Minibinder variants against a Flavobacteriales RNA polymerase

The target is RNA polymerase from a Flavobacteriales bacterium, possibly a single domain of it: MKTIAVNINPQYHKTKAQINSEHKLVEAAKKDKEKFRAIYNTYYEIVFRFIYQRTGDETTTSDIVSEVFYKALENLTKYEFRGLPFSSWLLRIAHNETIKYYRKISKARVVKLETKHLQNLTSEESDNHIDELKPLLLNALKELKIEDLQLIEMRFFEGRPFKEMAEILNKKESAVKMRVYRILAKLKCYFKKNKND

Starting binder: MFIFDEEFKNRRPELFPFFARNPKAFFAWQLDRFFREILKFLRELRNSEDFSREEREELKDFEEFIFPFYKIVSPDFRKLLKKERKRQ

Backbone model:
């Protein structure tokens, strides 16, 4: 019954105990594929939540999650902890698989990722200032490509620090900040266009 | 930002009862955080030495463009908080 998301806005930095436990889990699974189940059990909810926030559909999410863990198993020996937490490496795969999924099925459905969160924008309360902002925001988000929308979601909906985003995106933190700025500039243009029309 | 579910309850137990009684407030809270975080980010960039003078002027214009949206959302959210405080 409960397929609902894990809290995806934790403290960025893990304790030494958490890092050591993560390392042991990963190294055991590198030596023996039968121990990969422990990785799956440990990280399933974090990966599921990340994808579900973007798809809003349990079946679609489960399919993508399966692909993420399949690829994690195939590439586990390539993962090296050199300042890259294993959870960030997994979310890197999840990020890429989510993008591949939406590119494959249709470009017209990219904006649907946020429709559930904003489904009550057409509320009967006509004098509510928030009701005026909802369609403006929704329309602007619809104009973003899936890659750009995901960065807005990571930073401003999920509250992930830029350092974590850089790990997930496999980019420098400064590059991520500049890309987020450019995406916000696109949103500004879409806000202006919709408001002035 | 957050889905209103068991995980939100576990993560923010201090906020869960309020939003359970005030579902519309949850969306207002999300919008307040969204615009506030955008303003914070733009201000940090504008005060950074990483940008030219012209780029900082564009950031200032961007902040001035966003601020009216924040002003609309923030009072509505604060009004809902005051209403809940009276109940307690």
């Amino acid at each position: 019954m409960k397929t609902i998301a894990v809290n995806i806005n934790p403290q960025y930095h893990k304790t030494k105990a958490q890092i050591n436990s993560e390392h042991k889990l990963v190294e055991a699974a590198k030596k023996d594929k039968e121990k990969f189940r422990a990785i799956y059990n440990t990280y399933y909810e974090i990966v599921f939540r990340f994808i579900y926030q973007r798809t809003g559909d349990e079946t679609t999410t489960s399919d993508i999650v399966s692909e993420v863990f399949y690829k994690a198993l195939e590439n586990l020996t390539k993962y090296e902890f050199r300042g890259l937490p294993f959870s960030s490496w997994l979310l890197r795969i999840a990020h890429n698989e989510t993008i591949k999924y939406y590119r494959k099925i249709s470009k017209a459905r990219v904006v649907k990722l946020e429709t559930k969160h904003l489904q009550n924008l057409t509320s009967e309360e006509s004098d509510n200032h928030i009701d005026e902002l909802k369609p403006l925001l929704l329309n602007a988000l619809k104009e973003l490509k899936i890659e750009d929308l995901q960065l807005i979601e990571m930073r401003f909906f999920e509250g992930r620090p830029f350092k974590e985003m850089a790990e997930i995106l496999n980019k420098k933190e400064s590059a991520v900040k500049m890309r987020v700025y450019r995406i916000l500039a696109k949103l500004k243009c879409y806000f202006k266009k919709n408001k002035n029309d | 930002m957050f889905i209103f579910d068991e995980e939100f309850k576990n993560r923010r137990p201090e906020l869960f009862p309020f939003f359970a009684r005030n579902p519309k407030a949850f969306f207002a809270w999300q919008l307040d955080r969204f615009f506030r975080e955008i303003l914070k980010f733009l201000r940090e960039l504008r005060n950074s030495e990483d940008f030219s003078r012209e780029e900082r002027e564009e950031l200032k214009d961007f902040e001035e463009f966003i601020f009216p949206f924040y002003k609309i959302v923030s009072p509505d959210f604060r009004k809902l908080l005051k209403k809940e405080r009276k109940r307690q």

All structures and binding outcomes here are computed predictions, not experimental measurements.

1. Phe2Leu, Asp5Glu, Lys24Tyr and Glu37Arg are together predicted to be neutral, so the starting design stays. In the binder's opening loop, Leu2 finds target Tyr52 and position 5 remains unengaged. In helix 2, Tyr24 trades a salt bridge with target Glu125 for packing on Leu118 and Ile130. Arg37 replaces a salt bridge to target Arg155 with nearby like charge, but hydrogen-bonds to the backbone of Phe156 and Phe157. Gains and losses may cancel.

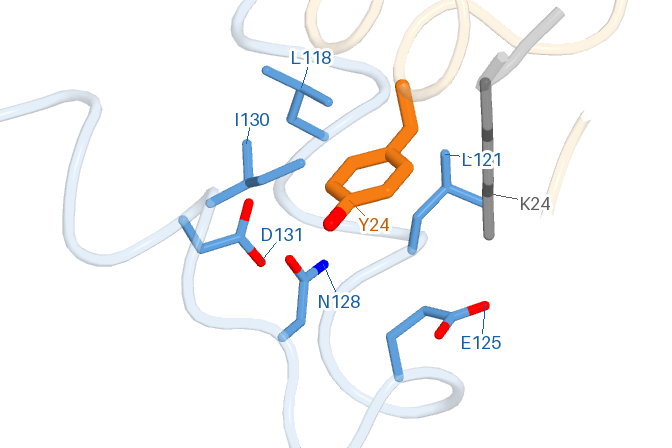
Lys24Tyr near target Leu118, Glu125 and Ile130, with the old side chain gray, the new one orange and target residues blue. Here and below, any dashes link polar atoms that lie close in one sampled model; only those that persist from model to model count as bonds in the text.

2. Phe35Tyr, in helix 2, scores below the best design so far. Either ring only grazes target Leu133, so local contacts do not explain the result. The binder shifts and its Phe27 loses target Leu118; the added hydroxyl may be awkward in nonpolar surroundings.

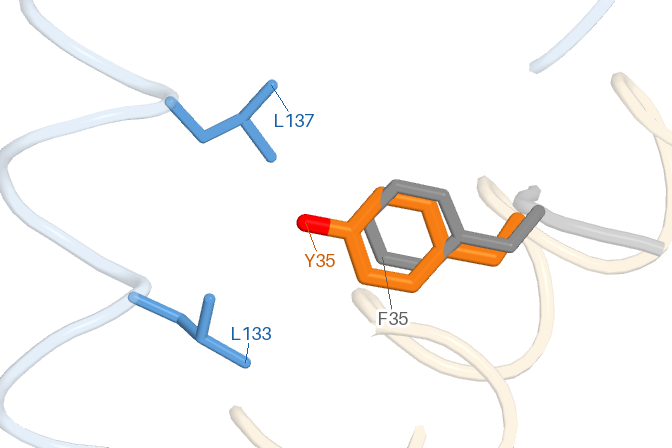
Phe35Tyr beside target Leu133 and Leu137.

3. With Asp5Glu and Phe69Asp, predicted affinity falls sharply. Position 69 in helix 3 gives up packing on target Leu133 for contact with His129 and a salt bridge to Lys195, and binder Phe62 and Phe65 each lose a partner as the pose moves. Glu5 hardly reaches the target and also appears in the neutral first variant, making the short, charged Asp69 the likelier cause.

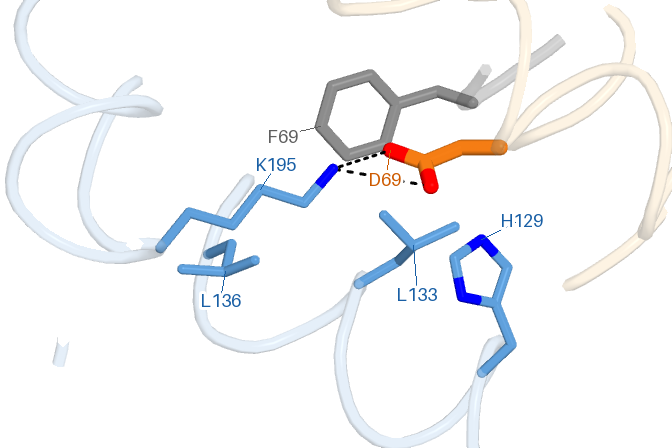
Phe69Asp among target His129, Leu133 and Lys195.

4. Leu42Lys alone is predicted to be strongly deleterious. The helix 2 leucine rests against target Tyr181, whereas the lysine variant cannot be placed reliably on the target. A plausible reason is the cost of burying a charge in a hydrophobic patch.

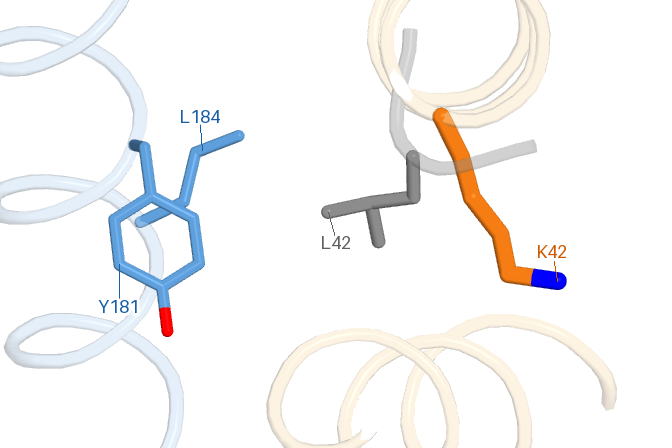
Leu42Lys next to target Tyr181 and Leu184.

5. The pair Glu6Lys and Phe65Gln is inferior by the score. Position 6 in helix 1 makes no lasting contact either way. Phe65 in helix 3 lies against target Lys188, Phe191 and Lys192; glutamine keeps Lys188 and hydrogen-bonds to Lys192 but loses Phe191. A polar amide may be a poor replacement for that aromatic packing.

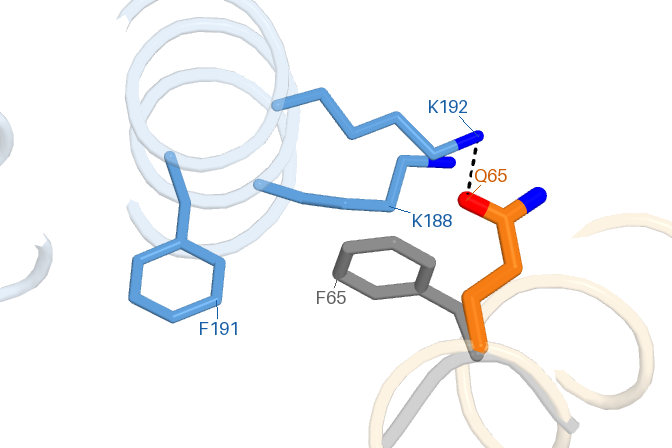
Phe65Gln with target Lys188, Phe191 and Lys192.

6. Phe62Met with Phe69Glu scores level with the best design so far and is not kept. In helix 3, Met62 retains target Leu184 and Ala185 and exchanges Lys188 for Tyr181. Glu69 leaves target Leu133, packs against Phe191 and pairs with Lys195. An acid can therefore be tolerated here, perhaps because glutamate reaches farther than aspartate, although Met62 could be compensating.

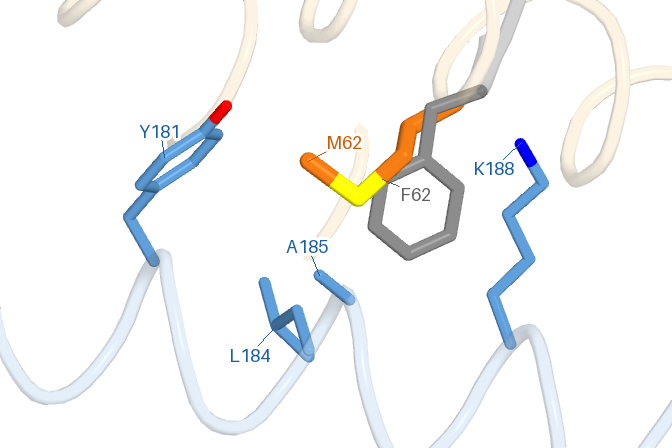
Phe62Met facing target Tyr181, Leu184, Ala185 and Lys188.

7. Predicted affinity falls steeply for Glu6Arg, Glu37Gln, Phe51Lys and Leu59Glu, and no dependable binding pose emerges. Glu6 had no stable partner, but Glu37 paired with target Arg155, loop residue Phe51 covered Met178, and Leu59 in helix 3 lay on Tyr181. Charging two hydrophobic contacts is a likely problem, though no substitution is isolated.

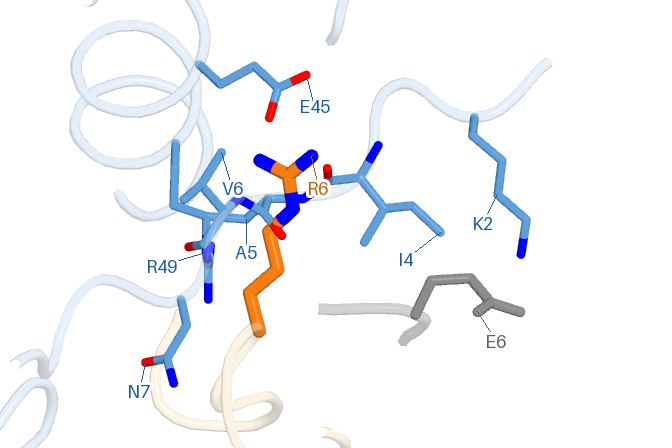
Glu6Arg, overlaid on the earlier design's pose, near target Val6, Asn7, Glu45 and Arg49.

8. Glu37Thr and Phe41Leu, both in helix 2, score below the best design so far. Thr37 still touches target Phe156 but loses the Arg155 salt bridge. Phe41 fills a pocket formed by target Phe156, Phe162, Val180, Tyr181 and Leu184; leucine picks up Arg155 but misses Tyr181. The smaller side chain may underfill the pocket, though Thr37 could contribute.

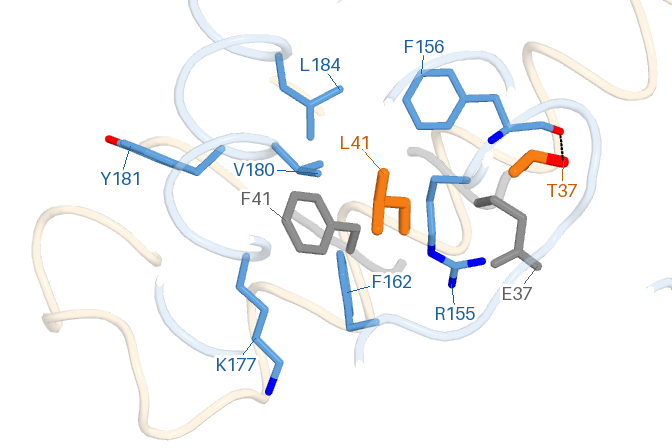
Phe41Leu and Glu37Thr with target Arg155, Phe156, Phe162 and Tyr181.

9. Ile3Val, Asp5Glu, Glu7Arg and Ala28Glu leave predicted affinity essentially unchanged and are not adopted. Loop residue Val3 keeps target Tyr52 and adds Gln53, while Glu5 stays free. Arg7 in helix 1 loses target Val6 and makes only glancing contacts, and Glu28 in helix 2 settles against Ile130. These look like minor exchanges at the edge of the interface.

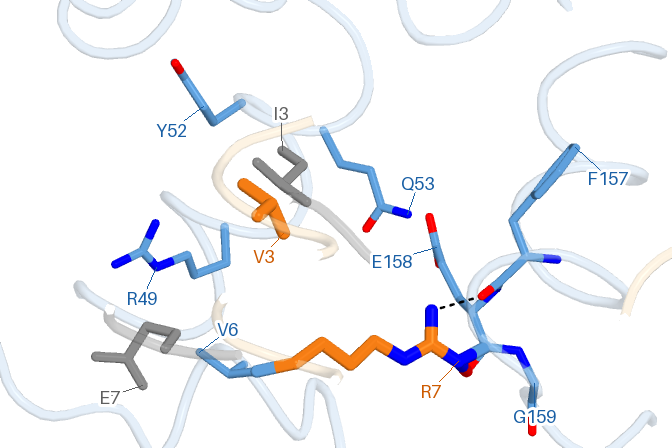
Glu7Arg and Ile3Val, with the old binder overlaid on the new pose, near target Val6, Tyr52, Gln53 and Glu158.

10. Phe34Ile is predicted to be neutral, and phenylalanine stays. This helix 2 position loses target Leu137 but holds Phe156 and Phe157, suggesting that an aliphatic side chain can provide the packing that matters.

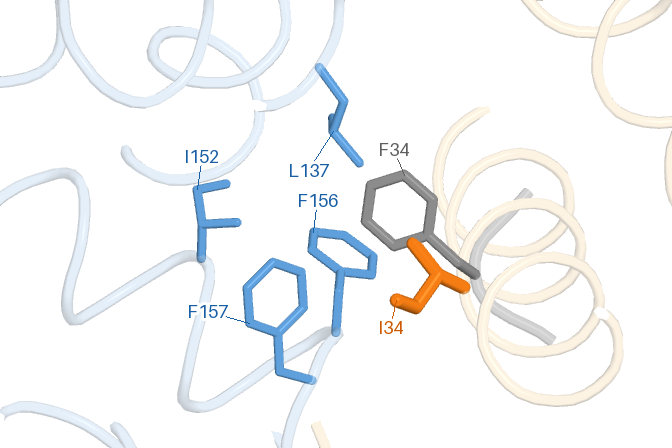
Phe34Ile against target Leu137, Phe156 and Phe157.

11. The combination of Asp5Met, Lys24His, Phe62Gln and Phe65Gln is far inferior by the score, with no trustworthy pose. Asp5 was unengaged and Lys24 paired with target Glu125, while the two helix 3 rings covered target Leu184, Ala185, Lys188, Phe191 and Lys192. Making both polar probably strips too much hydrophobic surface from that helix.

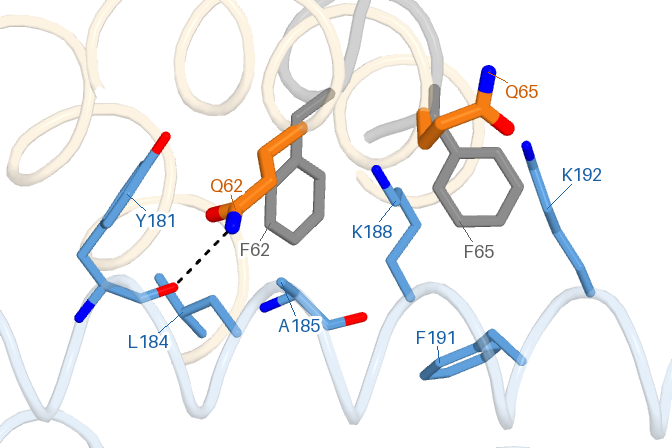
Phe62Gln and Phe65Gln along target Leu184, Ala185, Lys188, Phe191 and Lys192.

12. Met1Leu, Phe27Tyr, Arg33Asn and Glu58Ile together score far below the best design so far. At the binder's N-terminus, Leu1 still packs against target Phe157 but lacks the backbone hydrogen bond. Tyr27 in helix 2 keeps target Ile130 and Lys134 and loses Leu118 and Leu121. Positions 33 (helix 2) and 58 (helix 3) only skim the target before and after. These losses do not clearly account for so large a drop.

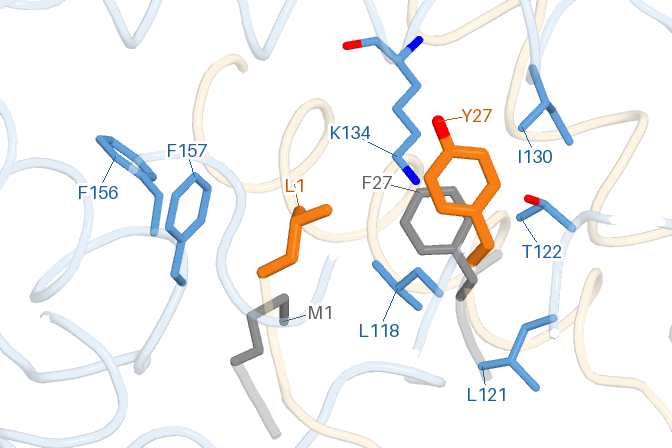
Phe27Tyr and Met1Leu with target Leu118, Leu121, Ile130, Lys134 and Phe157.

13. Glu6Asp with Phe65Leu is predicted to be deleterious. Position 6 again has no stable partner. Leu65 keeps target Lys188 and Lys192 but, like glutamine, misses Phe191, and binder Phe41 slips off target Tyr181. Hydrophobicity alone seems insufficient at position 65, where the ring's size and shape may matter.

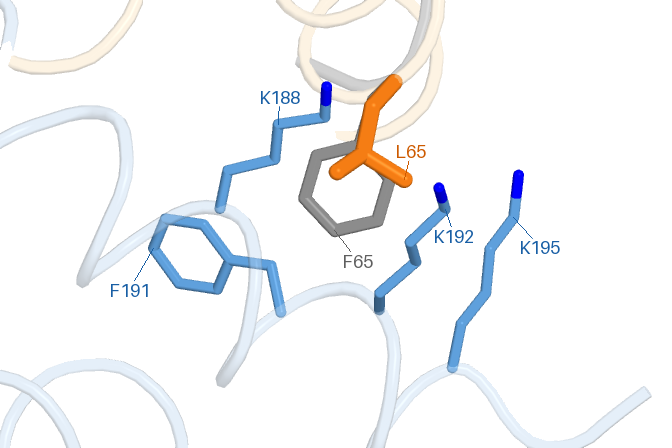
Phe65Leu beside target Lys188, Phe191 and Lys192.

14. Predicted affinity falls with Ile3Tyr and Phe41Trp. Tyr3 moves from target Tyr52 to Gly56 and Lys112. Trp41 keeps all its pocket partners and adds target Lys177, while binder Leu45 loses Tyr181 and binder Arg11 approaches the like-charged target Arg49. Tryptophan may be too bulky, but its effect cannot be separated from that of Tyr3.

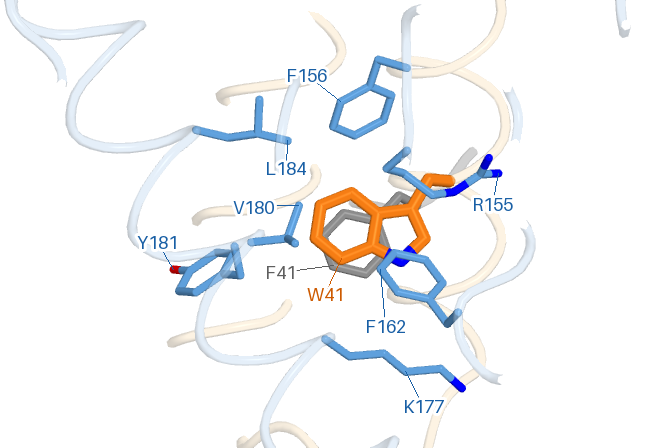
Phe41Trp amid target Phe156, Phe162, Lys177, Val180, Tyr181 and Leu184.

15. Ile72Lys scores above the best design so far and is carried forward. Both side chains at this helix 3 position pack against target His129, and binder Leu31 gains target Ile130. The contacts explain little; lysine may suit a partly exposed site by offering its aliphatic stem while its charge stays in water.

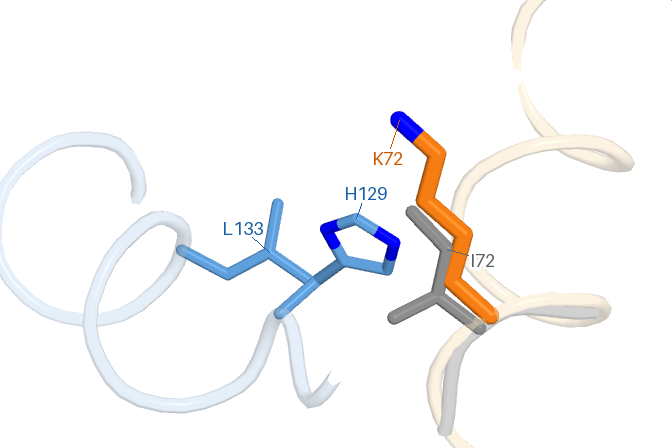
Ile72Lys near target His129 and Leu133.

16. Added to the Lys72 design, Lys9Arg and Phe62Ile are predicted to be beneficial, and both are kept. Previously unengaged position 9 in helix 1 forms a salt bridge with target Glu114. Ile62 holds target Tyr181 and Ala185 but releases Leu184 and Lys188. The pose shifts: binder Phe2 gains a backbone hydrogen bond with target Gln53, while binder Leu42 and Leu45 leave Tyr181. The benefit could come from the new charge pair or from the reseating.

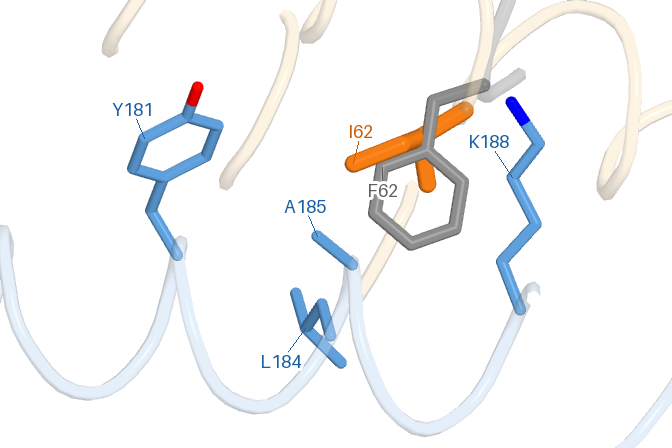
Phe62Ile with target Tyr181, Leu184, Ala185 and Lys188.

17. Predicted affinity rises with Glu6Asp, Phe27Ser, Glu37Arg and Asp76Glu, and all four are retained. Ser27 swaps packing on target Lys134, Leu137 and Leu138 for a hydrogen bond to Lys134, and binder Phe4 gains contact with that lysine, perhaps using the freed space. Arg37 again exchanges the target Arg155 salt bridge for hydrogen bonds to the Phe156 and Phe157 backbone. Asp6 sits near the like-charged target Glu114, and Glu76 in helix 3 keeps Ile130 but loses a hydrogen bond to His129. Arg37 also appears in a neutral variant and Asp6 in an inferior one, so credit belongs to the combination.

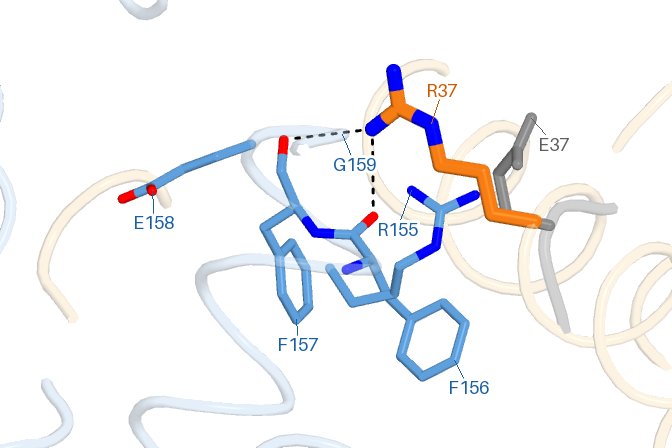
Glu37Arg beside target Arg155, Phe156, Phe157 and Gly159.

The best design overall carries Glu6Asp, Lys9Arg, Phe27Ser, Glu37Arg, Phe62Ile, Ile72Lys and Asp76Glu, scores far above the start and has a confidently predicted interface: MFIFDDEFRNRRPELFPFFARNPKAFSAWQLDRFFRRILKFLRELRNSEDFSREEREELKDIEEFIFPFYKKVSPEFRKLLKKERKRQ

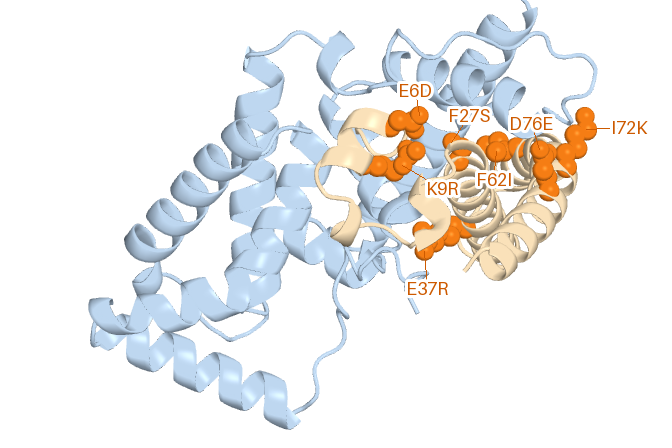
The whole final complex, with the target pale blue, the binder pale orange and side chains that differ from the start as orange spheres.

The predictions favor a hydrophobic core built from binder helices 2 and 3. Positions 34, 38, 41 and 42 cover target Phe156, Phe157, Phe162 and Leu184, with phenylalanine apparently best at 41 and either phenylalanine or isoleucine acceptable at 34. Nonpolar residues at 51, 59 and 62 surround target Tyr181, and 62 need not be aromatic. Phenylalanine is preferred at 65, against target Phe191.

Around this core, the predictions favor lysine at 72 beside target His129 and, in combination, serine at 27 by Lys134 and arginine at 37 along the Phe156–Phe157 backbone. The final binder's N-terminal residues also pack against target Tyr52, Gln53 and Phe157. The clearest substitutions to avoid are lysine at 42 and tyrosine at 35. Variants with several changes also argue against charges at 51 and 59, glutamine at 62 and 65, aspartate at 69, and smaller or larger side chains at 41.